The binder covers a surface formed mostly by loops of a DUF2141 domain-containing protein from Pseudomonadota. One loop presents a leucine and an isoleucine, another a phenylalanine, and several arginines lie in and around them. All structures and changes in binding described here are computed by a model that evaluates predicted interfaces; none is measured.

Target sequence: MQSIFRTLGLSLLLASGVGAAGLASAAAIEVRVQGVTTAKGTVRVAICDKATFLKDCPYAASAAARVGETVVTVDDLPPGTWAVLSFQDENDNGKLDRNALGIPKERYAFSRDARGRFGPPSFEDAAFVLRDEKAVSYIKLR

Starting design: SIAEEIYRLFLEWLRRNKGEEAVEEAREMAREEFGGDLEAFFRYLARESEHFRQFLKELKRKLNQ

Predicted complex (target, then binder):
């Protein structure tokens, strides 16, 4: 009886466990839009820095309008100083509609309940610091 | 009055820059929403109307020449 022991040459390659670094921490803003009086259209949110405020803002999200409170979360935001604008886009044209005098026809508001004396508020009045975590912003449409 | 003169200038500015529809909307709003109280109307427009704010900037520039 020949017993042949198989010699398993086990080369143990210790893979250096350089795990891929997880995704960089990205901040988020949960925008709770209050004062929604009809279920018409879409509640839209724009997230703006100082350079883009009242222009084309770099981040946006939307949700179908729900009466009372509509929650819109904007993910994957870098930490920084941001202002939020929200409006109810009742006709789903993607715009804050204005009448022939340039007066907004749709309800809107800014973060921190910011209001301008003549026209829109300053960025500084609406802005808040977003750190490496999720923030909640309450906006009551008017 | 000064308010009536500003109103007339604003309507003229609207006609030139925005058209007759804007003029008619301003007249209707002043009458129907403000009862002809032009000072209350201007306070509202200064807050809410980008066209009125543009008009005020242009008016101020002209008066400073």
């Amino acid at each position: 009886m020949q017993s042949i022991f198989r010699t398993l040459g086990l080369s143990l390659l210790l893979a250096s466990g350089v795990g891929a670094a997880g995704l960089a921490s990205a901040a988020a803003i949960e925008v709770r839009v209050q004062g929604v009086t009809t279920a018409k259209g879409t509640v839209r949110v724009a997230i703006c820095d100082k350079a883009t405020f009242l222009k084309d803002c770099p981040y946006a999200a939307s949700a179908a309008a729900r009466v009372g409170e509509t929650v819109v979360t904007v993910d994957d935001l870098p930490p920084g100083t941001w202002a939020v604008l929200s409006f109810q886009d009742e006709n789903d044209n993607g715009k804050l509609d204005r009448n022939a005098l340039g007066i907004p026809k749709e309800r809107y508001a800014f973060s921190r309940d910011a209001r301008g004396r003549f026209g829109p508020p300053s960025f500084e009045d609406a802005a808040f610091v977003l750190r490496d975590e999720k923030a909640v912003s309450y906006i009551k449409l008017r | 009055s000064i308010a009536e003169e500003i109103y007339r200038l604003f309507l003229e500015w609207l006609r030139r820059n925005k058209g007759e529809e804007a003029v008619e909307e301003a007249r209707e709003m002043a009458r129907e929403e403000f009862g002809g109280d032009l000072e209350a109307f201007f306070r509202y427009l200064a807050r809410e109307s980008e066209h009125f704010r543009q008009f005020l900037k242009e008016l101020k520039r002209k008066l400073n020449q």

The binder has four helices and 65 residues, so every residue numbered 98 or higher belongs to the target. Helices 1 and 2 lie against target L101 and its neighbours, while helices 3 and 4 reach both that loop and target F118 and G119. Each variant is built on and compared with the working design, the best so far.

The first variant, A22L+E50K+R53K, alters an alanine touching target A100, a glutamate resting on R98 with a backbone hydrogen bond to G102, and an arginine against G119. It scores far below the starting design. No reliable binding pose emerges, so contacts cannot show which replacement is responsible.

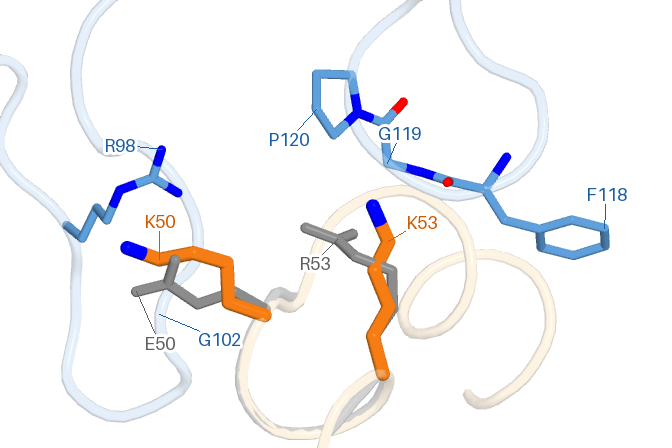
Binder E50K and R53K, overlaid on the earlier pose near target R98, G102 and G119, with old side chains gray, new ones orange and target residues blue. Each close-up shows one of several predicted models, with close polar atoms joined by dashes; the discussion ignores those that don't recur across predictions.

In R47E+E50R+K60A, the original R47 and E50 form backbone hydrogen bonds with target G119 and G102, respectively, and K60 has no stable contact. The modelled interface improves greatly, and this becomes the working design. E47 forms salt bridges with target R115 and R142, while R50 keeps the G102 bond despite the nearby positive charge of R98. Binder A46 trades its F118 contact for a backbone bond to G119, E48 reaches Y108, and H51 bonds to the A100 backbone. Charge complementarity at position 47 is a plausible cause, although that replacement is not isolated.

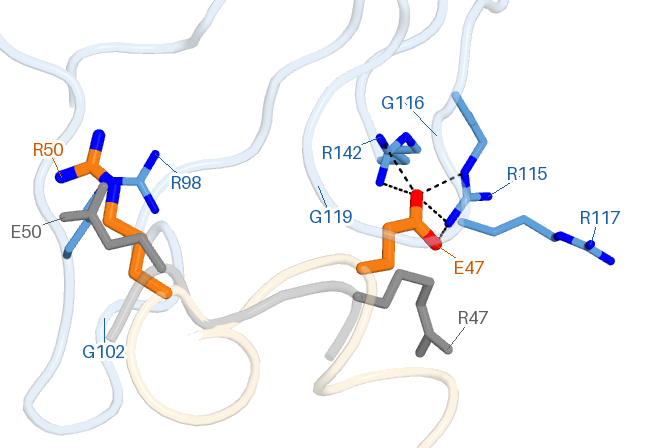
Binder R47E and E50R with target R98, G102, R115 and R142.

R43I replaces a helix 3 arginine that makes no lasting contact with the target. The variant outperforms the working design in silico and is carried forward. I43 makes no lasting contact either, leaving the gain unexplained by the interface.

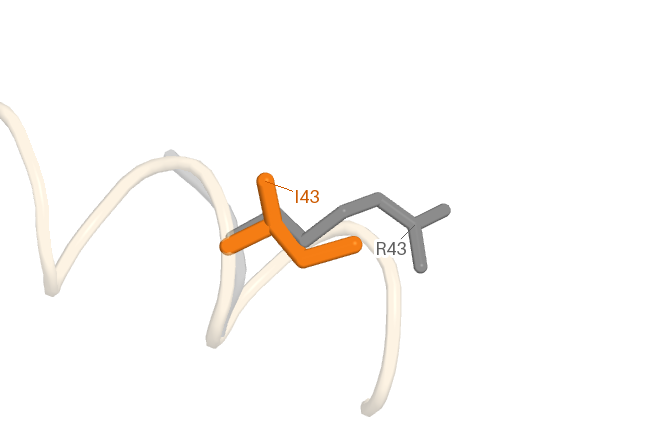
Binder R43I, with no target residue close enough to be drawn.

R50D+H51V changes the start of helix 4, where R50 meets target R98 and G102, and H51 bonds to A100 while lying against L101 and G102. The pair is predicted to be severely damaging. D50 only grazes the loop, V51 retains just L101, and the bond from binder A46 to G119 disappears, although R53 gains one to F118. Losing hydrogen bonds to the target backbone probably outweighs any benefit of an acid near R98.

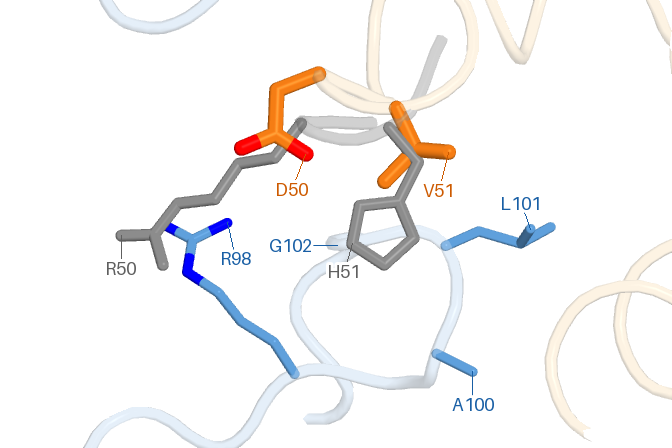
Binder R50D and H51V with target R98, A100, L101 and G102.

A22I+E25D+E48D involves A22, next to target A100; E25, on N99 and L101; and E48, which touches I103 and hydrogen-bonds to Y108. The variant is expected to be a much weaker binder. It cannot be placed on the target with confidence, and the effects of added bulk and shortened acids cannot be separated.

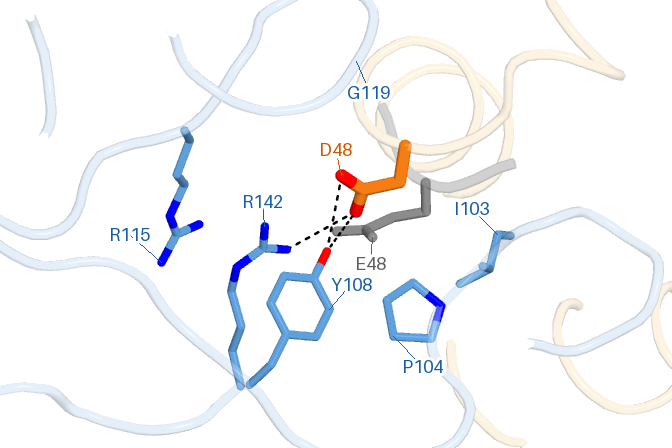
Binder E48D with target I103, Y108, R115 and R142.

In M29L+E47D+E48D, the methionine lies on target L101 and I103, E47 pairs with R115 and bonds to the R117 backbone, and E48 engages I103 and Y108. The modelled interface deteriorates sharply. L29 and D48 make only glancing contacts, and D47 bonds to the F118 backbone with no salt bridge. Aspartate keeps the charge but is one methylene shorter, which suggests that reach matters.

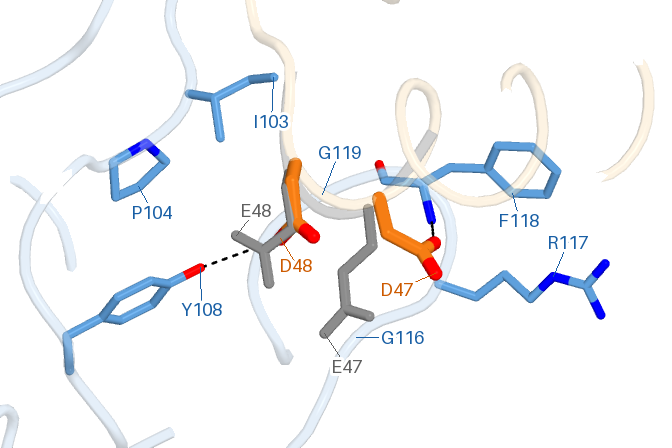
Binder E47D and E48D with target I103, Y108, R117 and F118.

E28R+L56F alters a glutamate without stable target contacts and a leucine that touches target F118. The combination is predicted to be advantageous, and both replacements enter the working design. F56 remains on F118 and R28 gains no partner, while binder E25 releases N99 and M29 releases L101. Packing between two aromatic rings may explain the gain, but a contribution from R28 cannot be excluded.

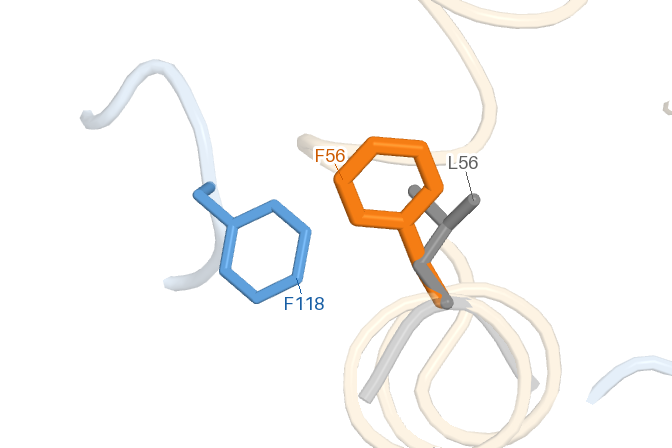
Binder L56F beside target F118.

D37N+E47Q+F56L changes a loop aspartate with no regular target partner, the glutamate bridging target R115 and R142, and the phenylalanine on F118. It scores far below the working design. Q47 merely brushes the loop from G116 to G119, binder L56 and K57 are both off F118, and E48 no longer packs against Y108. Lost charge pairing and lost packing probably both contribute.

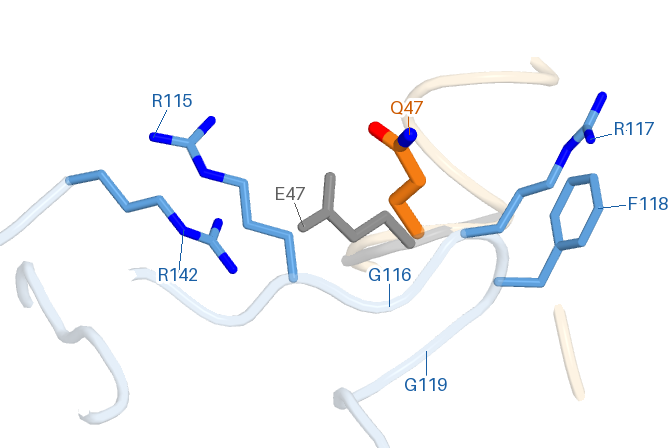
Binder E47Q with target R115, R117, F118 and R142.

A26Q enlarges a helix 2 alanine that sits against target L101. This replacement is predicted to be highly damaging. Q26 still touches L101, but binder E47 loses its salt bridge to R142 and E48 its contact with I103. A small side chain here may let the binder seat closely enough to make those more distant contacts.

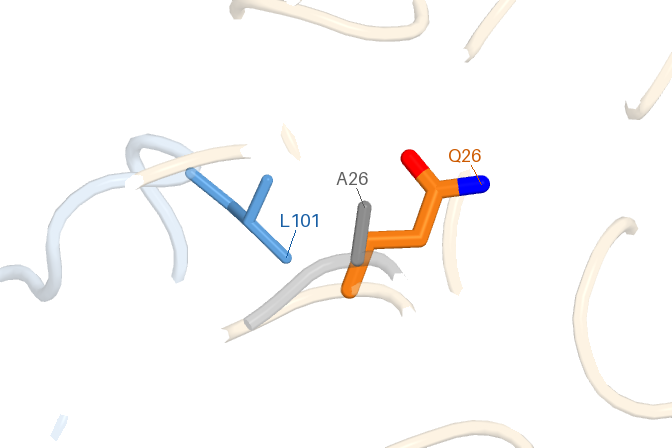
Binder A26Q beside target L101.

R53Q replaces the helix 4 arginine lying along target F118 and G119. The variant underperforms in silico. Q53 retains both contacts, although binder E48 comes away from I103. The local contacts do not explain the decline, which may reflect the loss of arginine's length or charge.

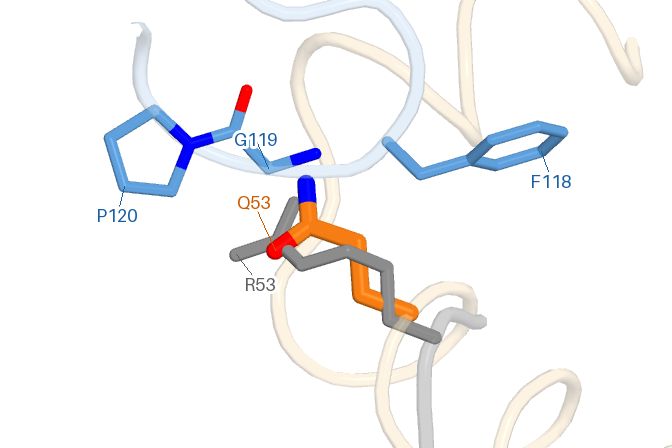
Binder R53Q with target F118, G119 and P120.

E48Y puts an aromatic ring in place of a glutamate that touches target I103, hydrogen-bonds to Y108 and pairs with R142. A much weaker binder is expected. Y48 keeps only the I103 contact, and neighbouring E47 loses its links to R117 and R142. The glutamate appears to support a polar network that tyrosine cannot maintain.

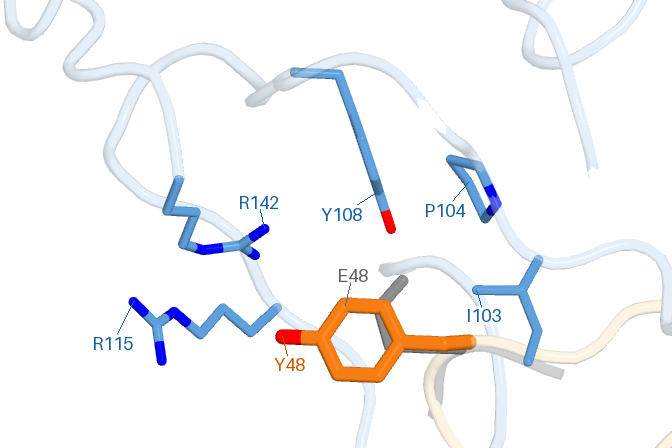
Binder E48Y with target I103, Y108, R115 and R142.

A26Y+L45F+E47Q affects the alanine on target L101, a leucine at the fringe of L101 and I103, and the glutamate paired with R115 and R142. The variant underperforms by a wide margin in silico and yields no dependable pose. Crowding at position 26 would agree with A26Q, but any of the three replacements could contribute.

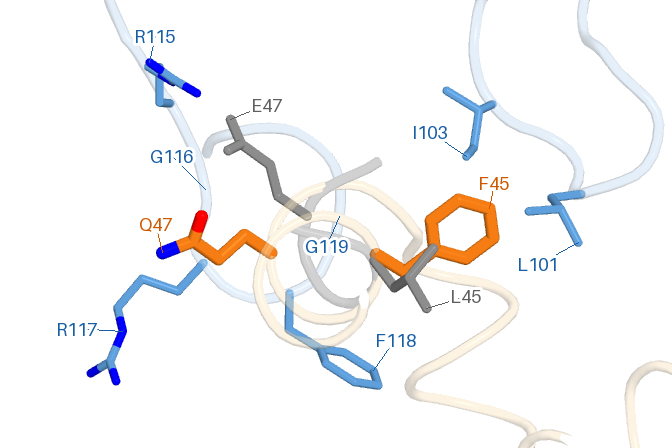
Binder L45F and E47Q, overlaid on the earlier pose near target L101, I103 and R115.

E47Q+R50I removes two charges, the acid facing target R115 and R142 and the base beside R98. It scores below the working design. Q47 rests on R117 without salt bridges, whereas I50 preserves the R98 contact and the backbone bond to G102. Any relief of repulsion near R98 seems insufficient to offset the lost ion pairs.

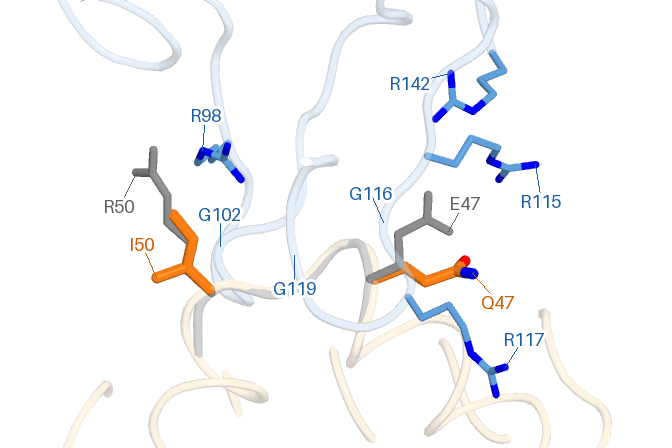
Binder E47Q and R50I with target R98, G102, R115 and R142.

E47Y+R50M replaces the same salt-bridging glutamate and the same arginine on target R98. Here the modelled interface deteriorates markedly. M50 keeps the G102 bond, and Y47 lies against G116 and R117, but binder R53 and F56 leave F118 and E48 loses its packing on Y108. Besides removing the charge, the bulky tyrosine may disturb the fit against the F118 loop.

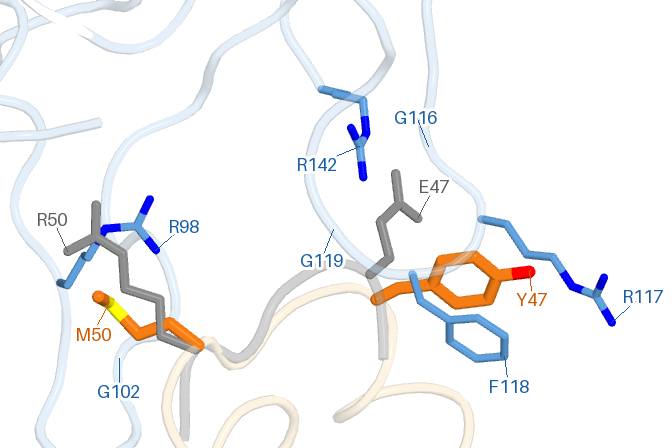
Binder E47Y and R50M with target R98, G102, G116, R117 and F118.

R50H changes only the arginine that touches target R98 and shares a backbone bond with G102. The variant scores far below the working design. H50 preserves both interactions, while binder E47 loses its backbone bond to R117. These modest changes do not readily account for so large a decline.

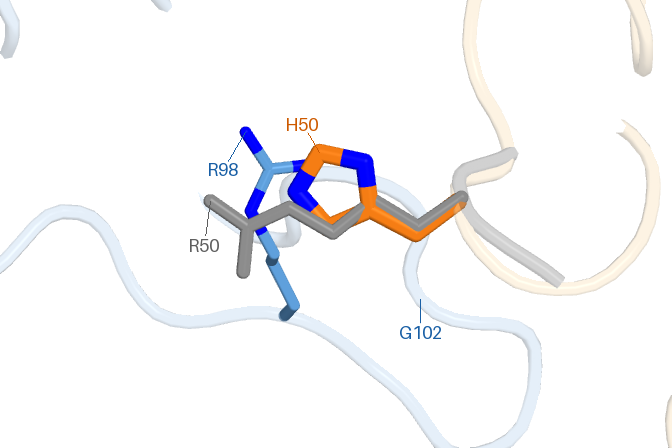
Binder R50H with target R98 and G102.

R50I+H51D+F56L alters three helix 4 residues: R50 on target R98 and G102, H51 bonded to the A100 backbone, and F56 on F118. The set is predicted to be strongly damaging. I50 holds the backbone bond, D51 bonds to G102 in place of A100, and L56 loses F118. Binder E47 also loses its R117 bond, and E48 its Y108 packing and R142 salt bridge, suggesting a widespread loosening that cannot be assigned to one replacement.

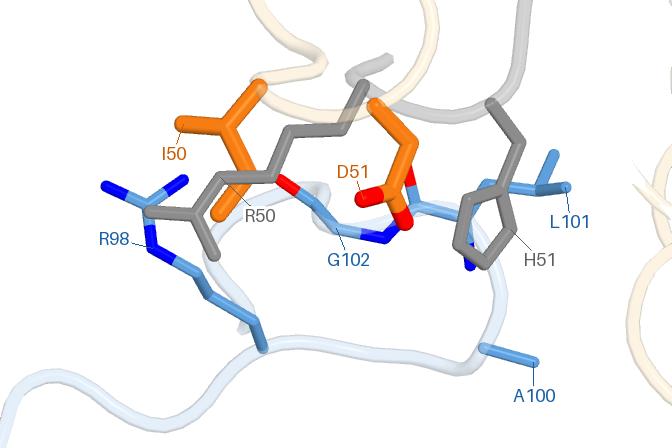
Binder R50I and H51D with target R98, A100, L101 and G102.

E25H replaces a helix 2 glutamate resting on target L101. It is predicted to be tolerated, with essentially no change, and the working design keeps E25. H25 maintains the L101 contact and adds packing and a hydrogen bond to N99, which suggests that engaging N99 brings little net benefit.

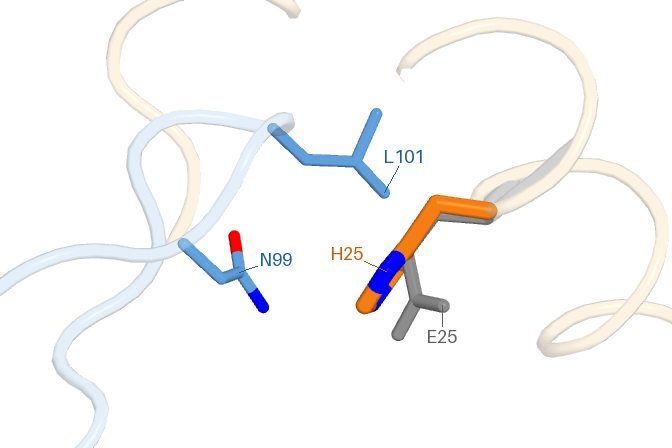
Binder E25H with target N99 and L101.

A26V+E47D enlarges the alanine against target L101 and shortens the glutamate linked to R115, R117 and R142. The variant is expected to bind far more weakly, and its placement on the target is uncertain. Crowding at position 26 and insufficient reach at 47 both fit earlier variants, but neither is established here.

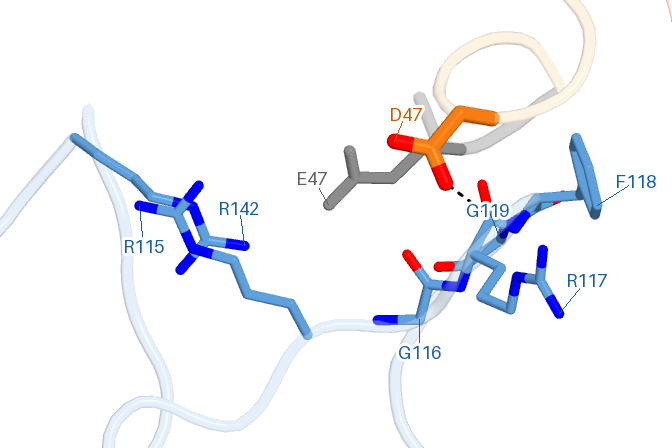
Binder E47D with target R115, R117 and R142.

The best design overall carries E28R+R43I+R47E+E50R+L56F+K60A. It scores far above the starting design, and its interface is predicted with confidence.

Final design: SIAEEIYRLFLEWLRRNKGEEAVEEARRMAREEFGGDLEAFFIYLAEESRHFRQFFKELARKLNQ

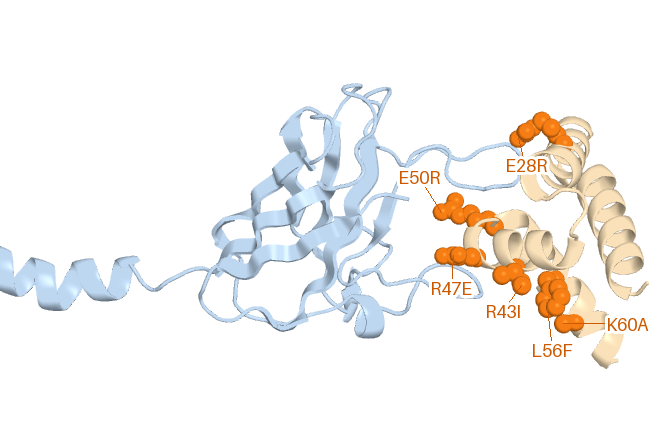
The final complex, with the target pale blue, the binder pale orange and side chains that differ from the start as orange spheres.

The predictions favor a binder that covers both hydrophobic loop patches and pairs acids with target R115 and R142. Glutamates at binder positions 47 and 48 supply those acids, with E48 also bonding to Y108. Variants with shorter, neutral or aromatic side chains in this pair all score lower, although only E48Y is tested alone. Binder L14, A22, A26, M29 and Y44 form the nonpolar face against target A100, L101 and I103, and position 26 is best kept small. Binder S49, R50 and H51 hydrogen-bond to the backbone of that loop, while A46, R53, F56 and K57 surround target F118.

Arginine is favored over histidine at position 50 and over glutamine at 53. Support for H51 and for an aromatic residue at 56 comes only from combined replacements. Position 25 accepts histidine, and isoleucine is favored at 43 despite having no stable target contact. The changes the predictions most consistently disfavor are added bulk at position 26 and loss of either charge or reach at positions 47 and 48.